# Editing a nanobody against a Legionella phosphatase

The target is a protein tyrosine/serine phosphatase from Legionella: MKTNNLGGIKVLFPGNTKSVYRSAYLAGSPMCIQSLSKAGIKTVINLYSGRRGYAEHLYPLESTIFKANGVPDYIRIDHYMVDSSHQSLDKFNRKITEIIKKIAMAKGNVLIHCYAGEHDTGVIFGVLNKCINHQSLKSIEEDTKCHMGFQSAYEKISYHHIMDIIRQFPCKLLE

The starting nanobody, numbered sequentially along its chain, is: DVQLVESGGGLVQPGGSLRLSCAASESVGLGSITAWYRQGPGEQRELVAVITIFGRSEYADSVKGRFTISRDNAKNMVYLLMSNLRPEDTAVYYCNRNLYDPWGQGTQVTVSS

A model of the two together, with the target as the first chain:
Amino acid sequence: MKTNNLGGIKVLFPGNTKSVYRSAYLAGSPMCIQSLSKAGIKTVINLYSGRRGYAEHLYPLESTIFKANGVPDYIRIDHYMVDSSHQSLDKFNRKITEIIKKIAMAKGNVLIHCYAGEHDTGVIFGVLNKCINHQSLKSIEEDTKCHMGFQSAYEKISYHHIMDIIRQFPCKLLE
Amino acid sequence: DVQLVESGGGLVQPGGSLRLSCAASESVGLGSITAWYRQGPGEQRELVAVITIFGRSEYADSVKGRFTISRDNAKNMVYLLMSNLRPEDTAVYYCNRNLYDPWGQGTQVTVSS
Repeated sequence: MKTNNLGGIKVLFPGNTKSVYRSAYLAGSPMCIQSLSKAGIKTVINLYSGRRGYAEHLYPLESTIFKANGVPDYIRIDHYMVDSSHQSLDKFNRKITEIIKKIAMAKGNVLIHCYAGEHDTGVIFGVLNKCINHQSLKSIEEDTKCHMGFQSAYEKISYHHIMDIIRQFPCKLLE
Repeated sequence: DVQLVESGGGLVQPGGSLRLSCAASESVGLGSITAWYRQGPGEQRELVAVITIFGRSEYADSVKGRFTISRDNAKNMVYLLMSNLRPEDTAVYYCNRNLYDPWGQGTQVTVSS
């Protein structure tokens, strides 16, 4: 994935319109973090938290870096993995609902990210656009493609998988 | 740790068929994406087929039209039906939910006249 995979939308929560940004993992990009802080971001939601392997080395420092650069609130979402193991769509939909409620309740504008800013982050953006901003599925499909690769068999299956999650998500859960 | 168990390999003549099975326990589950890989002698492991919980599938070009991946969520099984087998399909076949899980022992498929 390119650089920081940055994007942003205005999310029209009832009585609480706020900007929500998306990115890849940014711990190595303090200048980008400073720019996001100037854009009013006060909360970061890390969708990549609780993963095993080398990723455990990456994020013990991230909250400190964000706080030092003007983003005081840091929320970790453990065990949210759109490409990974889960047995029930109902359980997965409740996890998505939890994350979106945290975005709505968070201080200030919000940055959400995973490692590459593609799959885990893409599902949350797709649901926000579908359910809160009432965007068409065609628009969501095009935005999703702008933030991920679409060349290999694995990239294609991943794209279709996250779009299927977005299509099936029952927006009434956000009531 | 999550571990899927491969079975169903064997010796088969060219043009023959085999069905491989990939089993998950009820406590572990299949995952949102499950794939079959294979590794031939002296080769790197390569993707063969992939299927999502929604039933979408993709195939490597080398097996399109000959192999079919399917899943049975109630039984926690993923299958690879291999038809019109060729000697170049000889490999150890592995299934996995993602690249972070440990690889199983695999199941050997040998296509030999």

However believable they seem, all structures and binding effects here are computed predictions rather than measurements.

## Mutant 1

Q: The binder's Ser32, in CDR1, hydrogen-bonds to the backbone of target Ser84, while its Thr52, in CDR2, rests against target Ile157 and His161. Is Ser32Phe+Thr52Phe an upgrade?

A: No, it is a large predicted downgrade, and the starting design remains the incumbent. No reliable binding arrangement emerges. One or both rings may be too bulky to fit.

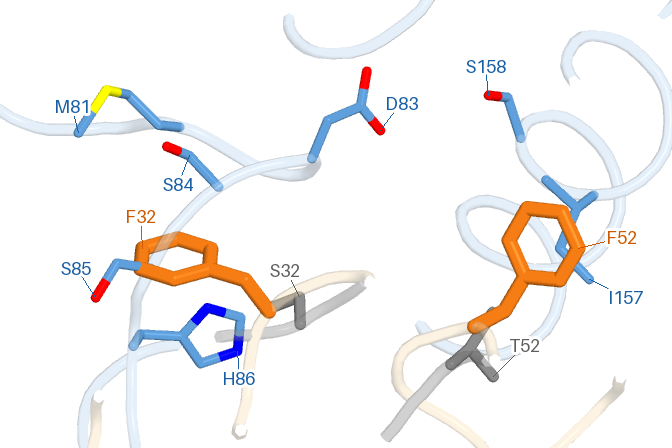
Ser32Phe+Thr52Phe is overlaid on the earlier pose, with old side chains gray, new ones orange and target residues, including Ser84 and Ile157, blue. Only one of the repeated predictions is pictured each time, with dashes for its possible hydrogen bonds; a bond that most other predictions lack is treated as absent in the text.

## Mutant 2

Q: Binder Gly31 grazes target Ser84, Ser85 and His86, binder Ser32 bonds to target Ser84, and binder Ser57 brushes target Ile157. Would you keep Gly31Leu+Ser32Gln+Ser57Tyr or drop it?

A: Keep it; predicted binding improves, making this the incumbent. Gln32 lies against target Phe92 and His161 and hydrogen-bonds to the histidine. Leu31 has no steady partner, and Tyr57 only brushes target Ile157. Glutamine's longer reach may help, but the credit cannot be divided among the edits.

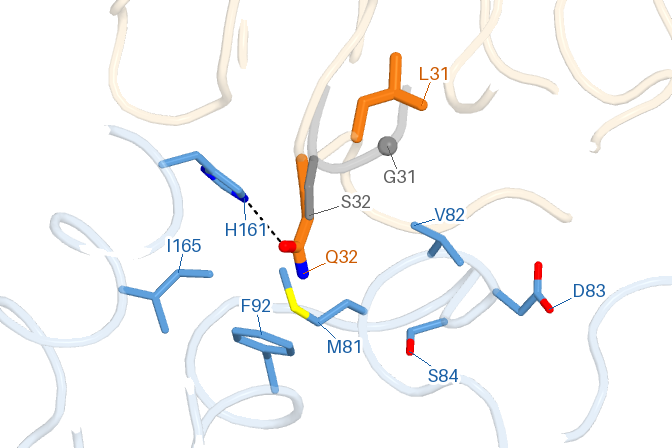
Gly31Leu+Ser32Gln is shown with target Asp83, Ser84, Phe92 and His161.

## Mutant 3

Q: Binder Leu30 shares a backbone hydrogen bond with target Gln87, and binder Thr52 sits against target Ile157 and His161. Give a verdict on Leu30Gln+Thr52Ser: tighter, looser, or same binding?

A: Tighter, by prediction, and both edits carry forward. Gln30 bonds backbone to backbone with target His86, while Ser52 only skims threonine's former partners. Binder Ile33, Ala35 and Leu47 gain contacts with target Ser158, Tyr154 and Ala153, respectively, although binder Gln32 loses its bond to target His161 and binder Tyr100 leaves target Tyr54. Removing threonine's methyl group may let the target helix settle closer.

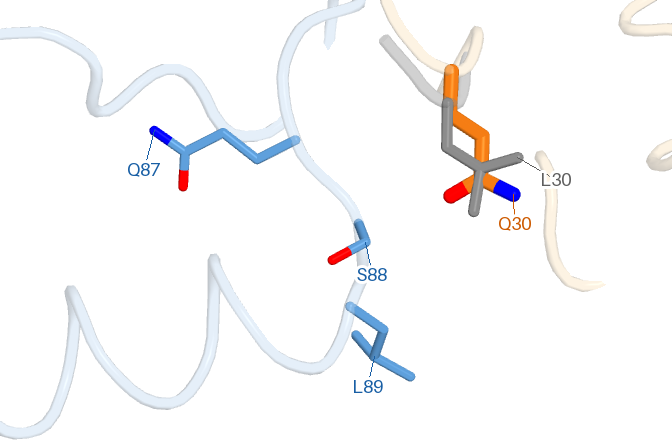
Leu30Gln is shown with target Gln87, Ser88 and Leu89.

## Mutant 4

Q: Binder Tyr57, in CDR2, makes only glancing contact with target Ile157. May I ask whether Tyr57Ser is bad news for binding?

A: Yes, it is very bad news for predicted binding, so the incumbent stays. Ser57 makes the same glancing contact, and binder Tyr100 regains target Tyr54. The contacts do not explain the loss; perhaps the ring supports the shape of CDR2.

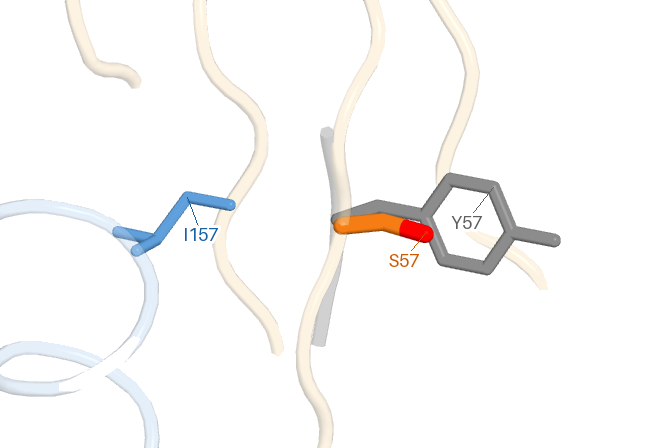
Tyr57Ser is shown beside target Ile157.

## Mutant 5

Q: Binder Leu31 skims target Ser84 and Ser85, binder Ile53 skims target His161, and Tyr100, in CDR3, has no steady target partner. How does Leu31Glu+Ile53Phe+Tyr100His change binding?

A: It erodes predicted binding, and the incumbent holds. His100 meets target Tyr54 and Tyr115, Glu31 finds no lasting contact, and Phe53 still only skims target His161. The binder also shifts, so its new contacts may come at the expense of overall fit.

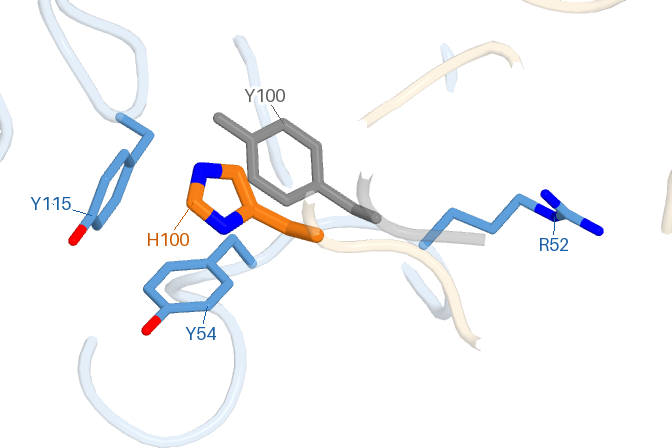
Tyr100His is shown with target Arg52, Tyr54 and Tyr115.

## Mutant 6

Q: Binder Ile33, in CDR1, shares a backbone hydrogen bond with target Asp83 and nestles among target Asp83, Tyr154, Ile157, Ser158 and His161. True or false: Ile33Ser makes the nanobody a weaker binder.

A: True, it is predicted to become far weaker, and the incumbent stays. The mutant cannot be placed reliably on the target. Serine is probably too small and polar to fill the space between the target's loop and helix.

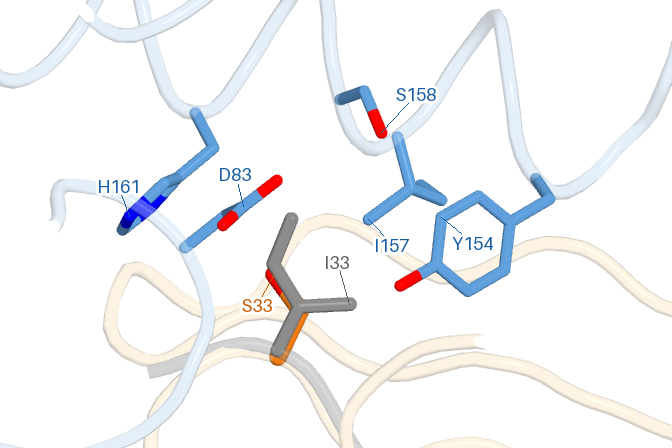
Ile33Ser is overlaid on the earlier pose among target Asp83, Tyr154, Ile157, Ser158 and His161.

## Mutant 7

Q: Binder Glu58 lies against target Ala153, Lys156 and Ile157, binder Asn98 hydrogen-bonds to target Ser84, and binder Tyr100 lacks a steady partner. Is Glu58Gly+Asn98Lys+Tyr100Gln an upgrade?

A: No, it is a predicted downgrade from the incumbent. Gln100 gains packing and a backbone hydrogen bond with target Arg51, but Gly58 merely grazes target Ala153 and Ile157, and Lys98 grazes target Tyr154. The lost packing and Ser84 bond plausibly outweigh the gain.

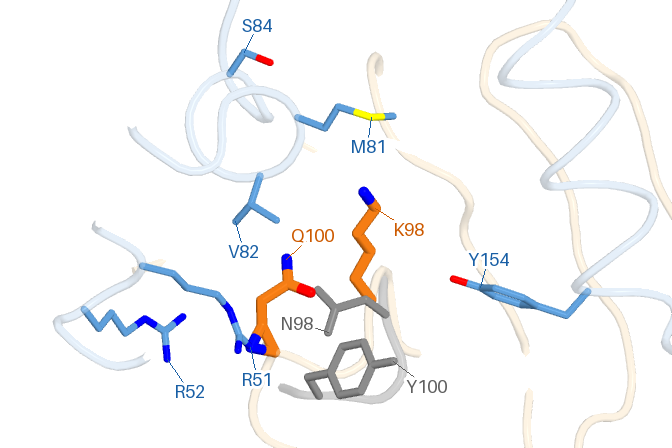
Asn98Lys+Tyr100Gln is shown with target Arg51, Ser84 and Tyr154.

## Mutant 8

Q: Binder Gln32 now touches target Asp83, Ser84 and His161, with a backbone hydrogen bond to Ser84. Would you keep Gln32Ala or drop it?

A: Either way; predicted binding hardly shifts, and the incumbent retains glutamine. Ala32 still meets target Asp83 and Ser84, without the bond or the His161 contact, while binder Tyr100 regains target Tyr54. The long side chain appears dispensable in this setting.

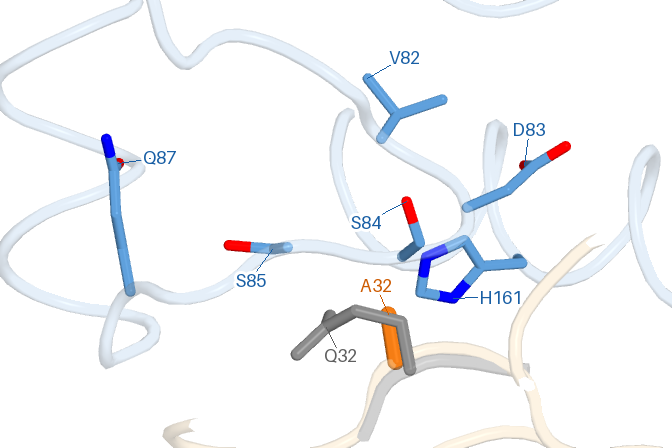
Gln32Ala is shown with target Asp83, Ser84 and His161.

## Mutant 9

Q: Binder Val28, in CDR1, lightly touches target Ser85. Give a verdict on Val28Gly: tighter, looser, or same binding?

A: Looser, as modelled, so valine stays. Gly28 has no stable contact with the target. So little contact is lost that added flexibility in CDR1 may be the better explanation, although such an effect could depend on neighboring residues.

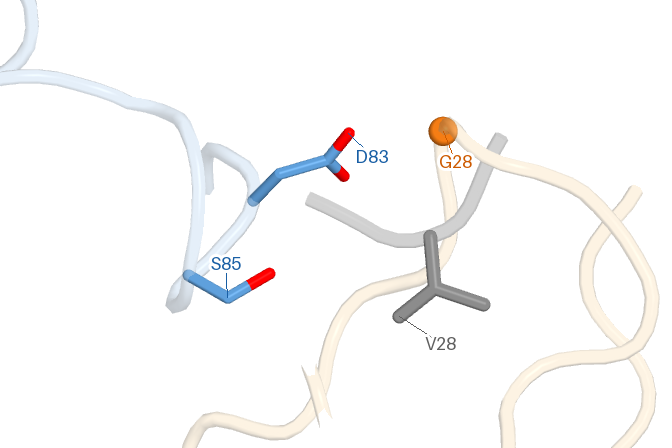
Val28Gly is shown with target Asp83 and Ser85.

## Mutant 10

Q: Binder Gly29 brushes target Ser85 and His86. If you don't mind my asking, is Gly29Leu bad news for binding?

A: Yes, the prediction is bad news, and the incumbent stands. Leu29 finds no steady partner, and binder Ala35 loses contact with target Tyr154. Glycine may allow a backbone turn that leucine makes awkward in this version of the loop.

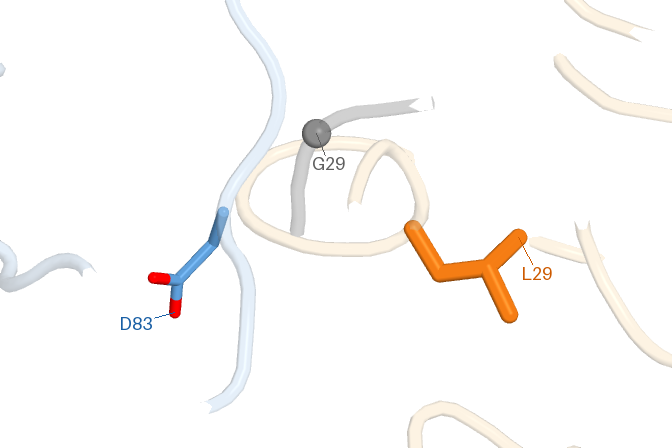
Gly29Leu is shown with target Asp83, the earlier binder overlaid on the new pose.

## Mutant 11

Q: Binder Gly29 grazes target Ser85 and His86, while binder Gln32 rests on target Asp83, Ser84 and His161. Briefly, how does Gly29Leu+Gln32Ala change binding?

A: It erodes computed binding, and neither edit is kept. Leu29 has no lasting contact, Ala32 only skims glutamine's partners, and binder Leu47 loses target Ala153. Given the single edits, leucine is the likelier cause.

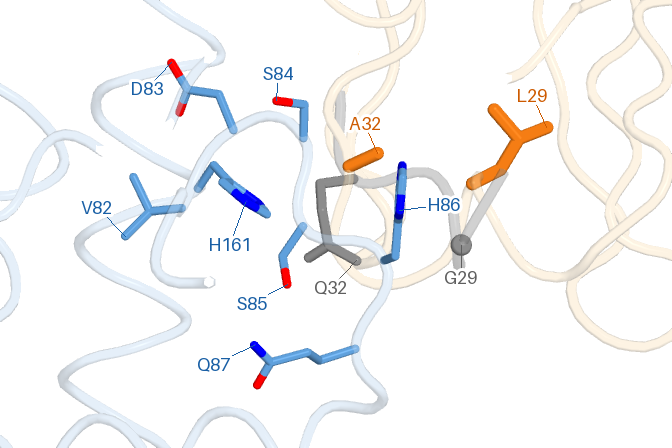
Gly29Leu+Gln32Ala is shown with target Asp83, Ser84, Ser85, His86 and His161.

## Mutant 12

Q: Binder Leu31 skims target Ser84 and Ser85, binder Phe54 presses against target Leu89, His161, Asp164 and Ile165, and binder Asn98 hydrogen-bonds to target Ser84. True or false: Leu31Glu+Phe54Leu+Asn98Arg weakens binding.

A: True, binding is expected to be much weaker than the incumbent's. The binder shifts: Glu31 meets target Met81, Leu54 touches target Ser84, His161 and Asp164, and Arg98 only grazes target Tyr48 and Arg52. New contacts from binder Gln32 and Ile53 do not compensate. Losing hydrophobic contact with target Leu89 and Ile165 may matter, as may losing the Ser84 bond, but no edit is isolated.

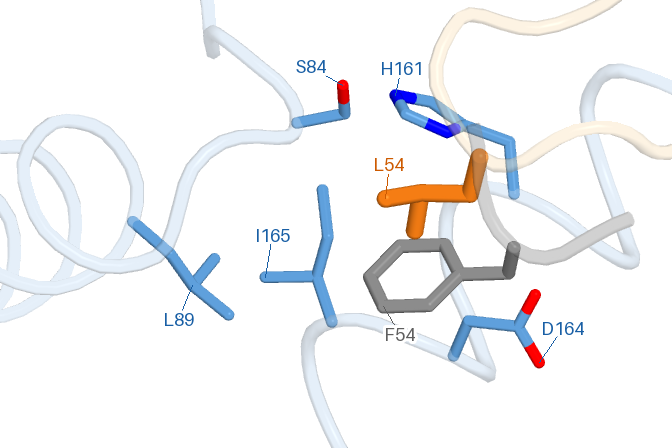
Phe54Leu is shown with target Ser84, Leu89, His161, Asp164 and Ile165.

## Mutant 13

Q: Binder Ile53, in CDR2, scarcely reaches target His161. Is Ile53Ser an upgrade?

A: Yes, it is a predicted upgrade and becomes the incumbent. Ser53 is just as marginal a contact, but binder Val28 gains a backbone hydrogen bond to target Ser85, which binder Gln32 now also touches. Replacing a little-used hydrophobic group with a small polar one may help neighboring CDR1 seat itself.

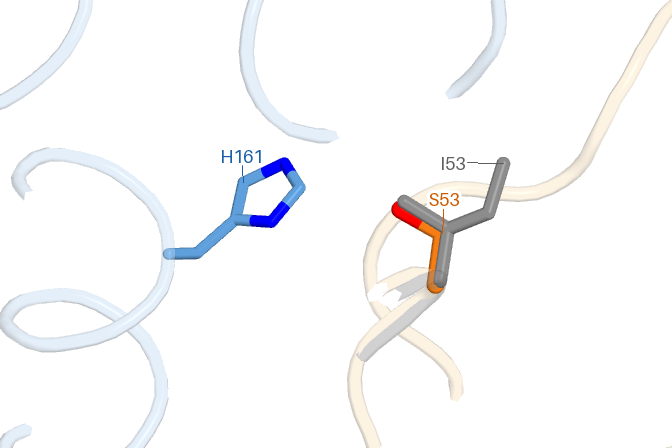
Ile53Ser is shown beside target His161.

## Mutant 14

Q: Binder Gln32 now contacts target Asp83 through His86 and His161, bonding to Ser84 and His86. Binder Gly29 brushes target Ser85 and His86, and binder Tyr57 brushes target Ile157. Would you keep Gly29Leu+Gln32Ala+Tyr57Ser or drop it?

A: Drop it; predicted binding suffers. Leu29 lacks a steady partner, Ala32 retains only target Ser84, and Ser57 still brushes target Ile157. Binder Val28 and Leu31 gain packing, but binder Val28, Gln30 and Arg97 lose hydrogen bonds to target Ser85 or His86. That packing seems a poor substitute along this polar loop.

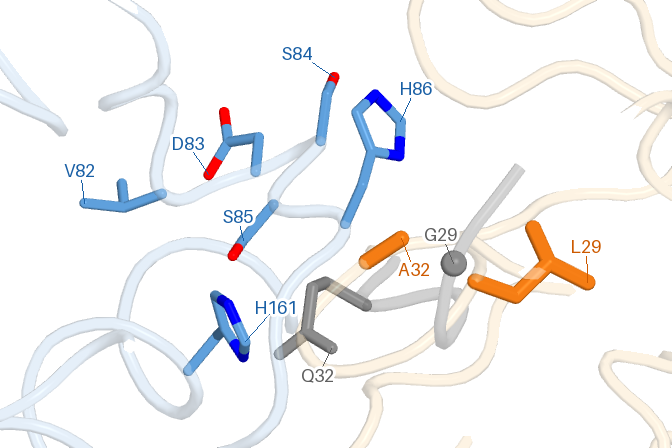
Gly29Leu+Gln32Ala is shown with target Ser84, Ser85, His86 and His161.

## Mutant 15

Q: Binder Ile33 still bonds to the backbone of target Asp83 and sits against target Tyr154, Ile157, Ser158 and His161. Give a verdict on Ile33His: tighter, looser, or same binding?

A: Far looser, by prediction, so the incumbent stays. No dependable bound structure emerges. Since both small serine and larger histidine fare badly, the site probably needs isoleucine's nonpolar character and branched shape.

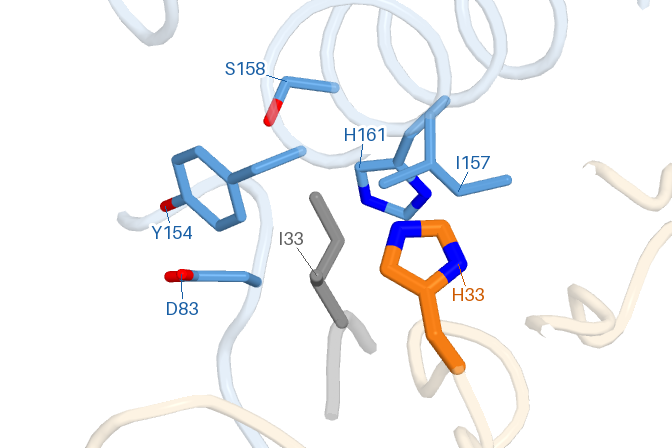
Ile33His is overlaid on the earlier pose among target Asp83, Tyr154, Ile157, Ser158 and His161.

## Mutant 16

Q: Binder Val28 has a backbone hydrogen bond to target Ser85, binder Gly29 grazes target Ser85 and His86, and binder Gln32 spans that loop and target His161. May I ask whether Val28Gly+Gly29Leu+Gln32Ala is bad news for binding?

A: No, the prediction is neither good nor bad, and the incumbent remains. Gly28 loses steady contact, Leu29 grazes target His86, Ala32 keeps target Asp83 and Ser84, and binder Phe54 regains target Leu89. Val28Gly and Gly29Leu each hurt the previous incumbent, so perhaps a glycine at 28 restores flexibility lost at 29.

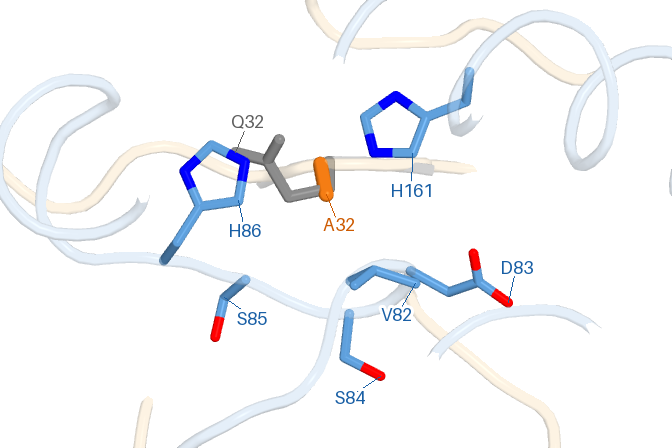
Gln32Ala is shown with target Asp83, Ser84, Ser85, His86 and His161.

## What this target wants

The best design is mutant 13, which carries Leu30Gln+Gly31Leu+Ser32Gln+Thr52Ser+Ile53Ser+Ser57Tyr and is predicted to bind far better than the start: DVQLVESGGGLVQPGGSLRLSCAASESVGQLQITAWYRQGPGEQRELVAVISSFGRYEYADSVKGRFTISRDNAKNMVYLLMSNLRPEDTAVYYCNRNLYDPWGQGTQVTVSS

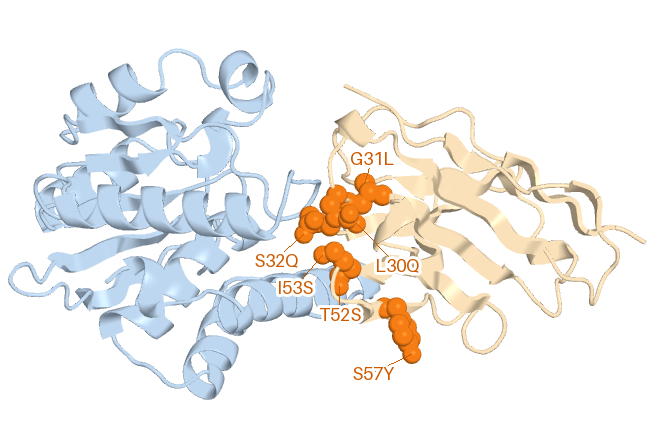
The final complex shows the target in pale blue, the binder in pale orange and the side chains that differ from the start as orange spheres.

The predictions favor a binder that holds both the target's Asp83–His86 loop and its helical face from Ala153 to Gln168. Along the loop, they favor hydrogen bonds, many involving backbone, from binder Val28, Gln30, Gln32, Ile33 and Arg97. Branched, nonpolar Ile33 bridges loop and helix, whereas position 32 can tolerate alanine.

Against the helix, the modelled binder places nonpolar Ala35, Leu47 and Val50 around target Tyr154, and aromatic Phe54 against target His161 and Ile165. Binder Arg56 forms a salt bridge with target Asp164, and binder Glu58 lies against target Lys156, although none of these binder residues is tested alone.

In CDR2, the predictions favor small serines at 52 and 53, with direct evidence only for 53, and tyrosine at 57 despite its slight contact. They disfavor polar replacements for binder Ile33, paired phenylalanines at 32 and 52, Val28Gly or Gly29Leu alone, and combinations that trade the established contacts of binder Phe54, Glu58 or Asn98 for new ones elsewhere.